The starting design was a 125-residue nanobody (VHH) directed at a CARD domain-containing protein from Gadiformes. All structures and binding outcomes described here were computed rather than measured.

Target sequence: MEELSRIRADFVQKVPMPFIKGLLDDLWQTKVLSTEDKDSVMENQTSKVDRARCLIDMVMGKGKRASQMMVDSMKVRDMELCISLGLIPSPLPGVGLI

Starting design: EVQLVESGGGLVQPGGSLTLSCAASGFTFAPPIMAWYRQAPGKKRELVAGILFNGITDYMDSVKGRFTISRDNAKNSVYLQMNSLRAEDTAVYYCATGSLRDTSPFFSESNMDLWGQGTLVTVSS

The two are predicted to dock like this:
């Protein structure tokens, strides 16, 4: 997905560990990531930055459908972070200003 | 090719129960959004209930407490348990899937990409 590629650098730097764990859970529950994939992100990496990098690169490598699922998971979990990353235009009409 | 196949519709007496099922075939991953809509003759199609991949749900006011939406991501299926059925629940029920294009509402029709053919529910005294 071009959206993930565009935001990759900011994602790696900005997203906190709880957000990464939440994304891993969502992507595992929806079968985008296998248990091995999820474990690889958490167990084979040692820093938040490396975990974020591993996650986003792995999802992009799985294709457009997987990438869109990650984008949707991010939108559900933290819309303000998505705006900060440039994933969502700010503010959106009809949502109400926060 | 991806498809949605509804089942479980039929004729039921007021106060009765039905369970609708929708199987999403051809999907490698669970859809982010699954929902049930209904359309009675001469009426607009309306959202009945929606469920996100993570279990977050929403219901139209008139079905709250009577209907329960659930999903099984392993089977790529969504279910609608309908209890305490009333004559006004008579409609064709459609399963739909989609993704979050913008951010709200989560279950708007504009987010839905794929629709089943529908299953008829008739509540008749």

Numbering is sequential along each chain and follows no antibody scheme. Residues belong to the binder unless marked as the target's.

The nanobody sat against a mostly helical surface. In CDR1, Phe29 lay against target Lys31, Val32, Arg65 and Ala66, Ala30 hydrogen-bonded to target Thr30, and Pro32 rested on target Met69 and Asp72. In CDR2, Leu52 touched target Val76, while Phe53 covered target Asp26, Thr30, Met69, Ser73 and Val76. In CDR3, Leu100 engaged target Asp72 and Lys75, and Thr103 met target Lys75 and Met79. This design was the first incumbent, the best design so far, on which swaps were made.

## Step 1: A30L/S99P

The A30L/S99P variant was predicted to perform worse than the incumbent and was dropped. Ala30 had packed against target Thr30, with a hydrogen bond joining their backbones, while Ser99 had only grazed target Asp72. The variant could not be placed reliably. A changed fit at position 30 or proline's restriction of the CDR3 backbone may have been responsible.

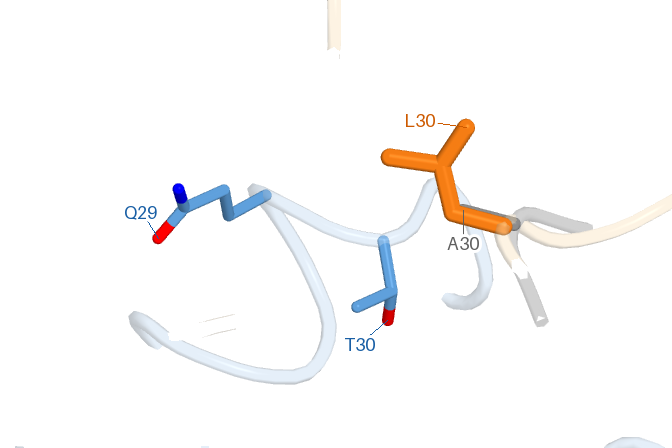
A30L beside target Gln29 and Thr30, with the old side chain in gray, the new one in orange and target residues in blue. These views use one predicted model apiece and draw its polar contacts as dashes; a bond that most other predictions lack is treated as absent in the text.

## Step 2: F27I/F53K

The computed effect of F27I/F53K on binding was a large reduction, and the incumbent stayed. Phe27 had barely reached target Arg65, whereas Phe53 had covered the patch around target Met69 and Val76. No dependable pose emerged. Putting a charged lysine on that partly nonpolar surface was the likelier cause, although the swaps were not separated.

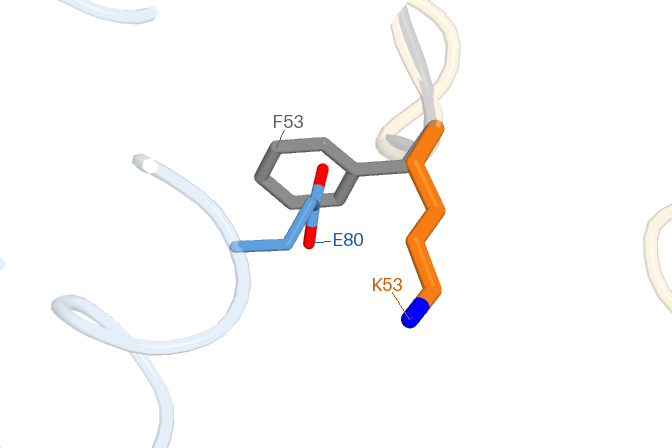
F53K near target Glu80, with the old binder laid onto the new pose.

## Step 3: P32Y/L52W

Modelling of P32Y/L52W indicated severely impaired binding, and the pair was discarded. Pro32 had rested on target Met69 and Asp72, and Leu52 on target Val76. The new contacts were uncertain, but large aromatic rings may have crowded a surface already occupied by Phe53.

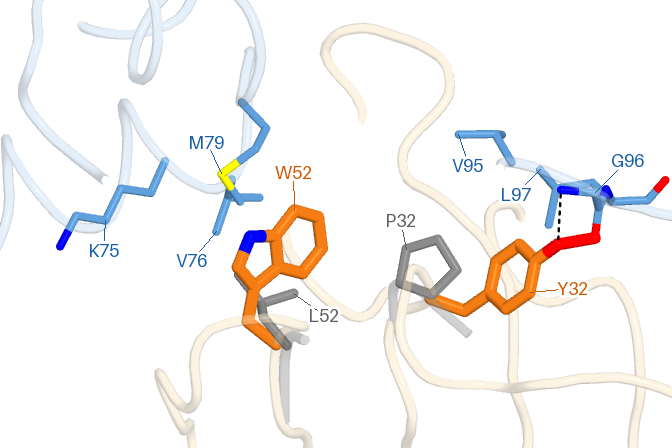
P32Y/L52W with target Lys75, Val76, Met79 and Leu97, the old binder superimposed on the new pose.

## Step 4: L100F/R101K

Taken as a pair, L100F/R101K appeared to disfavor binding in the model and was not kept. Leu100 had packed against target Asp72 and Lys75 and formed backbone hydrogen bonds with them, while Arg101 had only brushed target Lys75. The variant's placement was unresolved. A rigid ring at position 100 may have fitted less readily than an aliphatic chain.

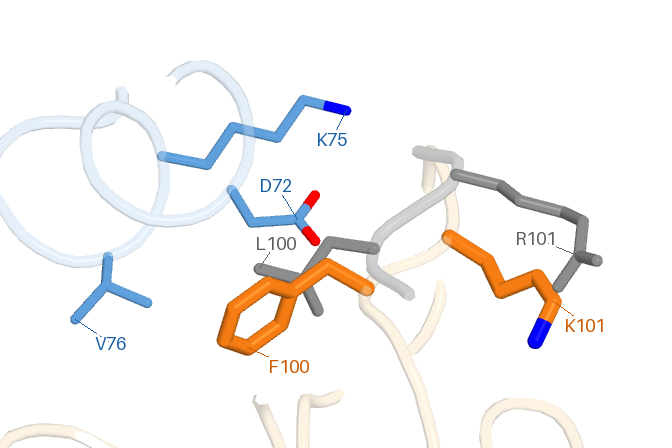
L100F/R101K beside target Asp72, Lys75 and Val76.

## Step 5: A30G/F53L

The A30G/F53L variant was predicted to bind far worse, leaving the incumbent in place. Glycine removed the methyl group from the residue lying against target Thr30, and leucine replaced the ring that had stretched from target Asp26 to Val76. Hydrophobicity alone may be insufficient at position 53, or glycine may have loosened CDR1. No trustworthy pose was available to distinguish these readings.

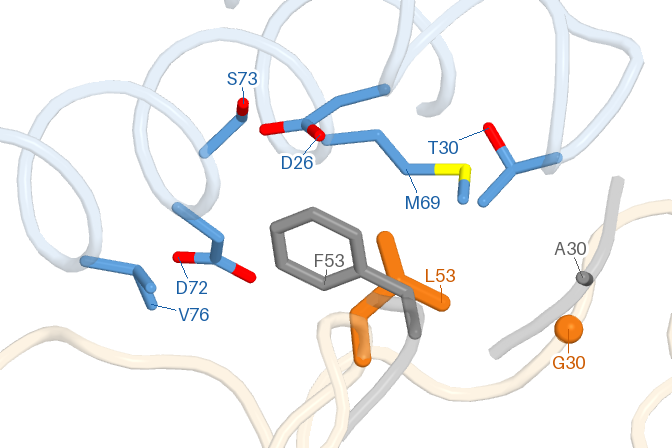
A30G/F53L with target Asp26, Thr30, Met69, Ser73 and Val76.

## Step 6: S99A/L100V

Carrying S99A/L100V, the binder was expected to attach less firmly, and the swaps were set aside. Ser99 had made little contact, but Leu100 had held CDR3 against target Asp72 and Lys75. The shorter valine may have filled that site less well, though the new arrangement was too uncertain to confirm this.

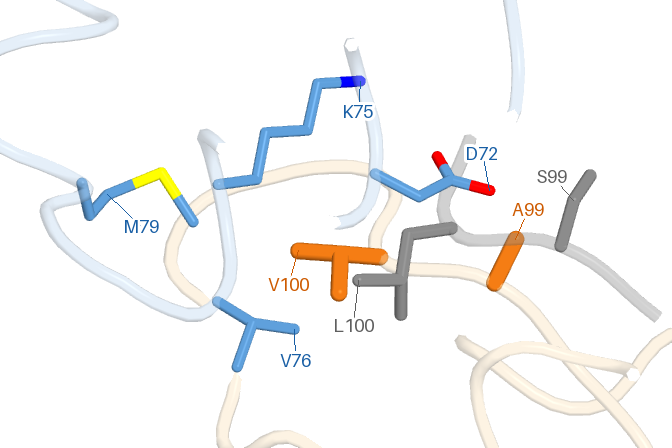
S99A/L100V near target Asp72, Lys75, Val76 and Met79.

## Step 7: F29D/L100K

Against the target, F29D/L100K performed far worse than the incumbent in the prediction and was rejected. Both swaps replaced a hydrophobic contact residue with a charged one, and no reliable pose resulted. Aspartate would plausibly be costly to bury against target Val32 and Ala66, while Lys100 may have been repelled by target Lys75.

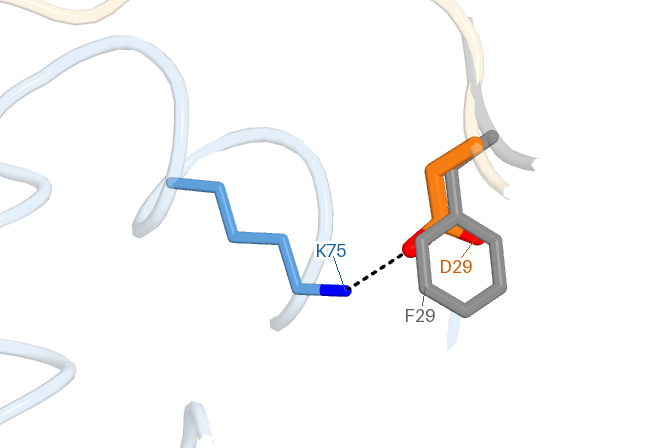
F29D near target Lys75, with the old binder overlaid on the new pose.

## Step 8: P32Q/D102Y

Judged against the incumbent, P32Q/D102Y sharply reduced predicted binding and was not retained. Asp102 had made no consistent contact, whereas Pro32 had sat on target Met69 and Asp72. The variant had no well-defined placement. Losing the compact proline, which also stiffens a loop, was a possible explanation shared with step 3.

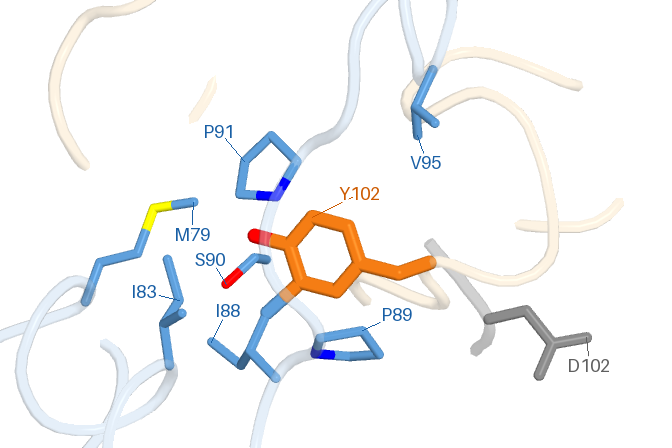
D102Y with target Met79, Ile83, Ile88 and Pro91, the old binder laid onto the new pose.

## Step 9: A30S/T103S

The model reported impaired binding for A30S/T103S, so the incumbent stood. One serine added a hydroxyl next to target Thr30, and the other removed a methyl group from the residue touching target Lys75 and Met79. Either could have weakened nonpolar packing, but the new contacts could not be established.

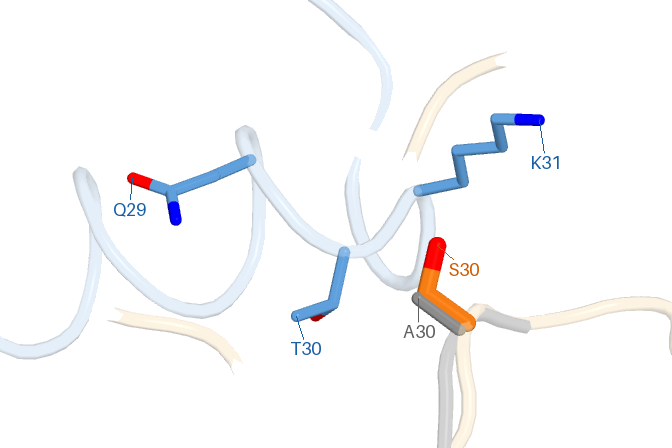
A30S beside target Gln29, Thr30 and Lys31.

## Step 10: F27D/F29I

Taken together, F27D/F29I appeared to favor binding strongly in the model, and the variant became the incumbent. Where Phe27 had only grazed target Arg65, Asp27 packed against it and formed a salt bridge. Ile29 kept the contacts with target Val32, Arg65 and Ala66 but gave up the one with target Lys31, which gained backbone hydrogen bonds with Thr28 and framework Asn73.

The charge pairing probably helped, and a smaller hydrophobic residue at position 29 may have let the neighboring backbone settle around target Lys31. Neither swap was tested alone.

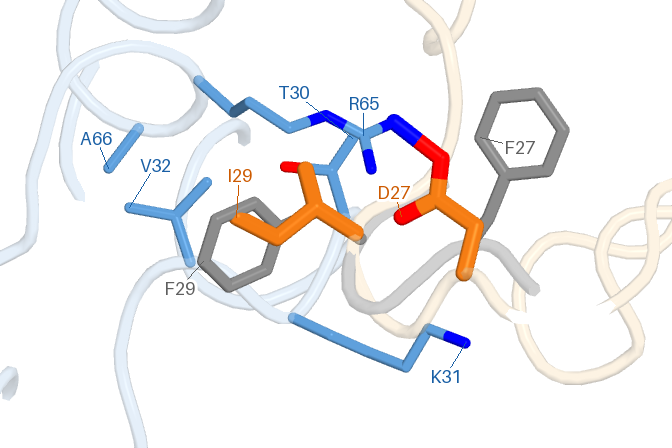
F27D/F29I with target Thr30, Lys31, Val32, Arg65 and Ala66.

## Step 11: F53G/S99Q

The F53G/S99Q variant was computed to bind far worse than the new incumbent and was dropped. Ser99 had lightly touched target Gln68 and Asp72, while Phe53 had supplied broad packing that glycine cannot provide. No credible pose was found. Together with steps 2 and 5, this suggested that the aromatic ring was an anchor.

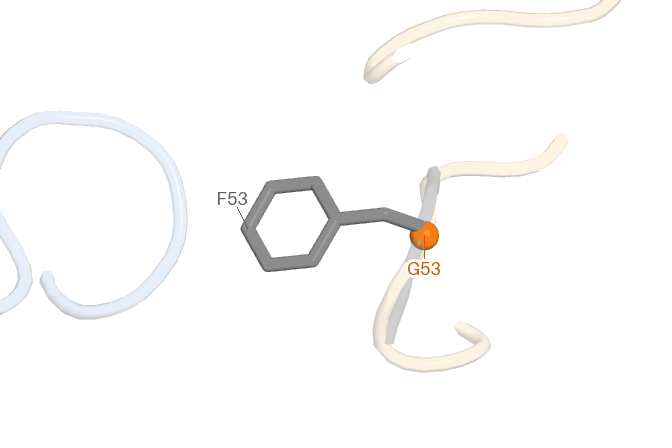
F53G with the old binder laid onto the new pose and no target residue close enough to be drawn.

## Step 12: L100M/R101Y

With L100M/R101Y, the binder was predicted to attach more firmly, and both swaps joined F27D/F29I in the incumbent. Met100 preserved the backbone hydrogen bonds to target Asp72 and Lys75 and still lay against the aspartate, but its other packing shifted from target Lys75 to Val76. Tyr101 only skimmed target Gln68 and Lys75, remaining peripheral like Arg101. Elsewhere, Leu52 lost contact with target Val76, and Asp27 stopped packing against target Arg65 while keeping its salt bridge.

Flexible methionine may have suited the nonpolar valine surface, but the contacts did not clearly account for the gain.

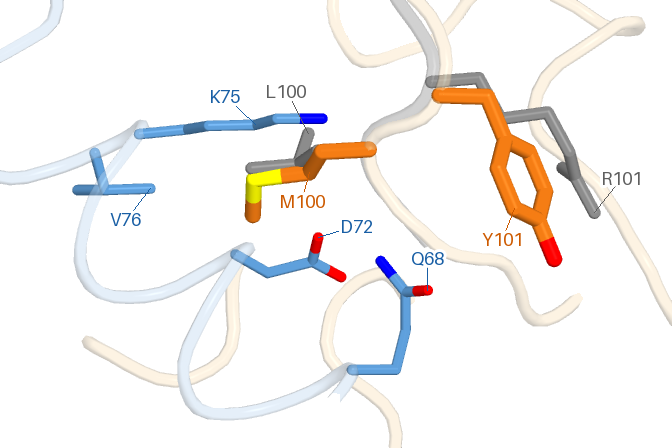
L100M/R101Y beside target Gln68, Asp72, Lys75 and Val76.

## Step 13: S99R/M100I

The S99R/M100I variant was predicted to perform about on par with the incumbent and did not replace it. Ser99 had by now been packing against target Gln68. Arg99 kept that contact and added packing and a salt bridge with target Asp72. Ile100 retained the backbone hydrogen bonds but traded target Val76 for Lys75. Leu52 and Phe106 picked up target Val76, and Ile29 reached target Met69.

The added contacts brought no net benefit, perhaps because ordering and desolvating arginine offset them.

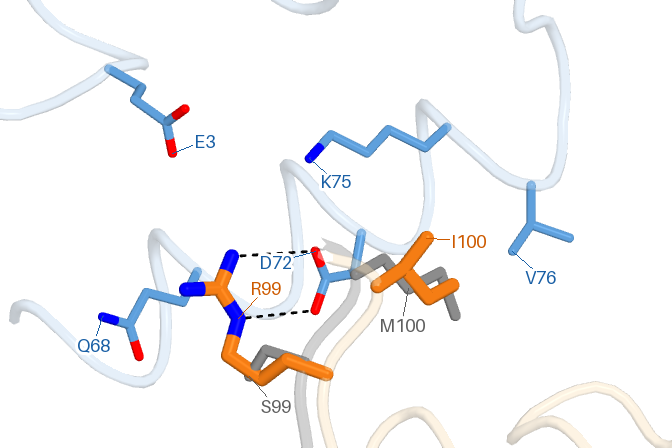
S99R/M100I with target Gln68, Asp72, Lys75 and Val76.

## Step 14: A30T/S99R

The modelled effect of A30T/S99R was a large reduction in binding, and the incumbent was kept. Arg99 again touched target Gln68 and formed a salt bridge with target Asp72. The binder's Thr30 retained alanine's packing and backbone hydrogen bond with target Thr30, so the contacts did not explain the loss. Because S99R had been tolerated alongside M100I, suspicion fell on A30T, whose branched side chain may have strained a close fit.

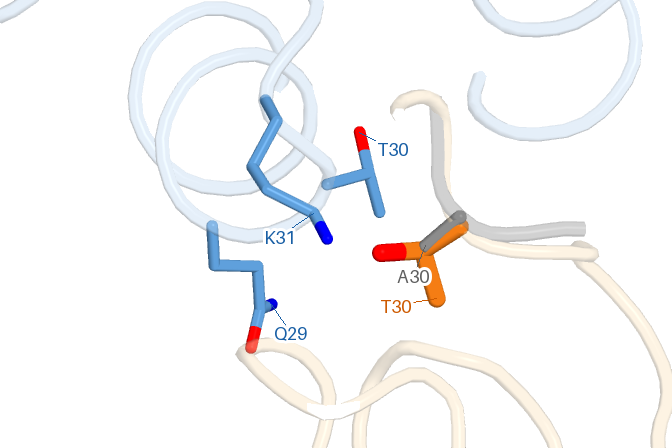
A30T beside target Gln29, Thr30 and Lys31.

## Step 15: S99G/T103R

For S99G/T103R, the model indicated greatly impaired binding, and neither swap was carried forward. Gly99 lost serine's packing against target Gln68 and only brushed target Asp72. Arg103 left threonine's site at target Lys75 and Met79 for target Ile88 and Pro91. The lost packing, a more flexible loop or repulsion from target Lys75 could each have contributed.

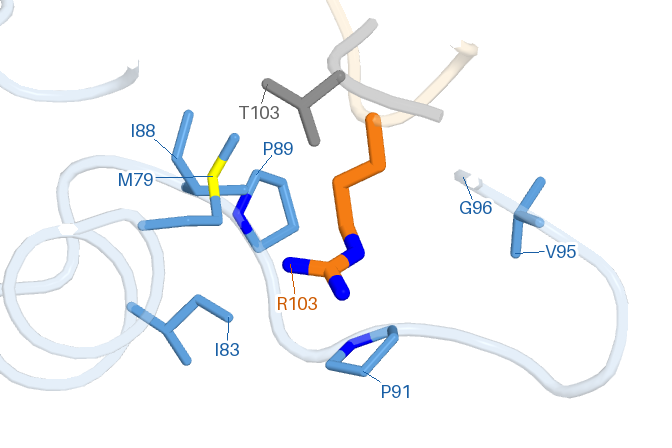
T103R with target Met79, Ile83, Ile88 and Pro91.

## Step 16: A30T/T103P

In combination, A30T/T103P appeared to disfavor binding strongly in the prediction and was discarded. The binder's Thr30 again preserved alanine's contacts with target Thr30. Pro103 stayed on target Met79 but lost target Lys75. Proline may have distorted CDR3, although another large loss involving A30T added to the suspicion of that swap.

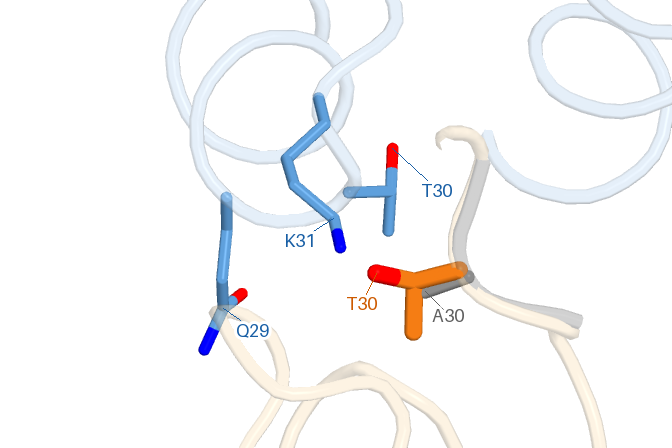
A30T near target Gln29, Thr30 and Lys31.

## The final design and the target's preferences

The best design overall came from step 12 and carried F27D/F29I/L100M/R101Y. It was predicted to bind far better than the starting design, with moderate confidence in its modelled interface.

Final design: EVQLVESGGGLVQPGGSLTLSCAASGDTIAPPIMAWYRQAPGKKRELVAGILFNGITDYMDSVKGRFTISRDNAKNSVYLQMNSLRAEDTAVYYCATGSMYDTSPFFSESNMDLWGQGTLVTVSS

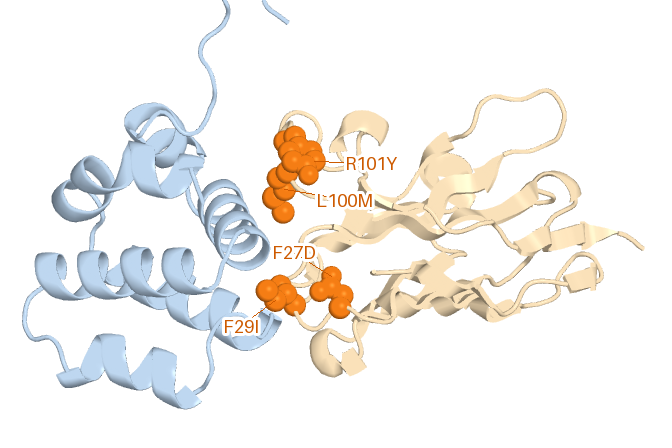
The whole final complex, with the target in pale blue, the binder in pale orange and side chains that differ from the start as orange spheres.

Because all swaps came in pairs, preferences at single positions remained inferences. In CDR1, the predictions favored an acidic residue at position 27 facing target Arg65, together with a medium-sized hydrophobic residue at 29 against target Val32 and Ala66. In the final model, target Lys31 was hydrogen-bonded by Thr28 and by framework Asn73, Ala74 and Asn76.

At the center, the predictions favored keeping small Ala30 against target Thr30, compact Pro32 on target Met69 and Asp72, and aromatic Phe53 across the patch around target Met69 and Val76. Every variant altering one of these fared worse. In CDR3, they favored a nonaromatic hydrophobic residue at position 100, such as methionine, with its backbone hydrogen bonds to target Asp72 and Lys75 intact, and threonine at 103 against target Lys75 and Met79.

The predictions argued against charges at the hydrophobic positions 29, 53 and 100, against introducing glycine or proline at contact sites, and against assuming that an extra salt bridge must strengthen binding.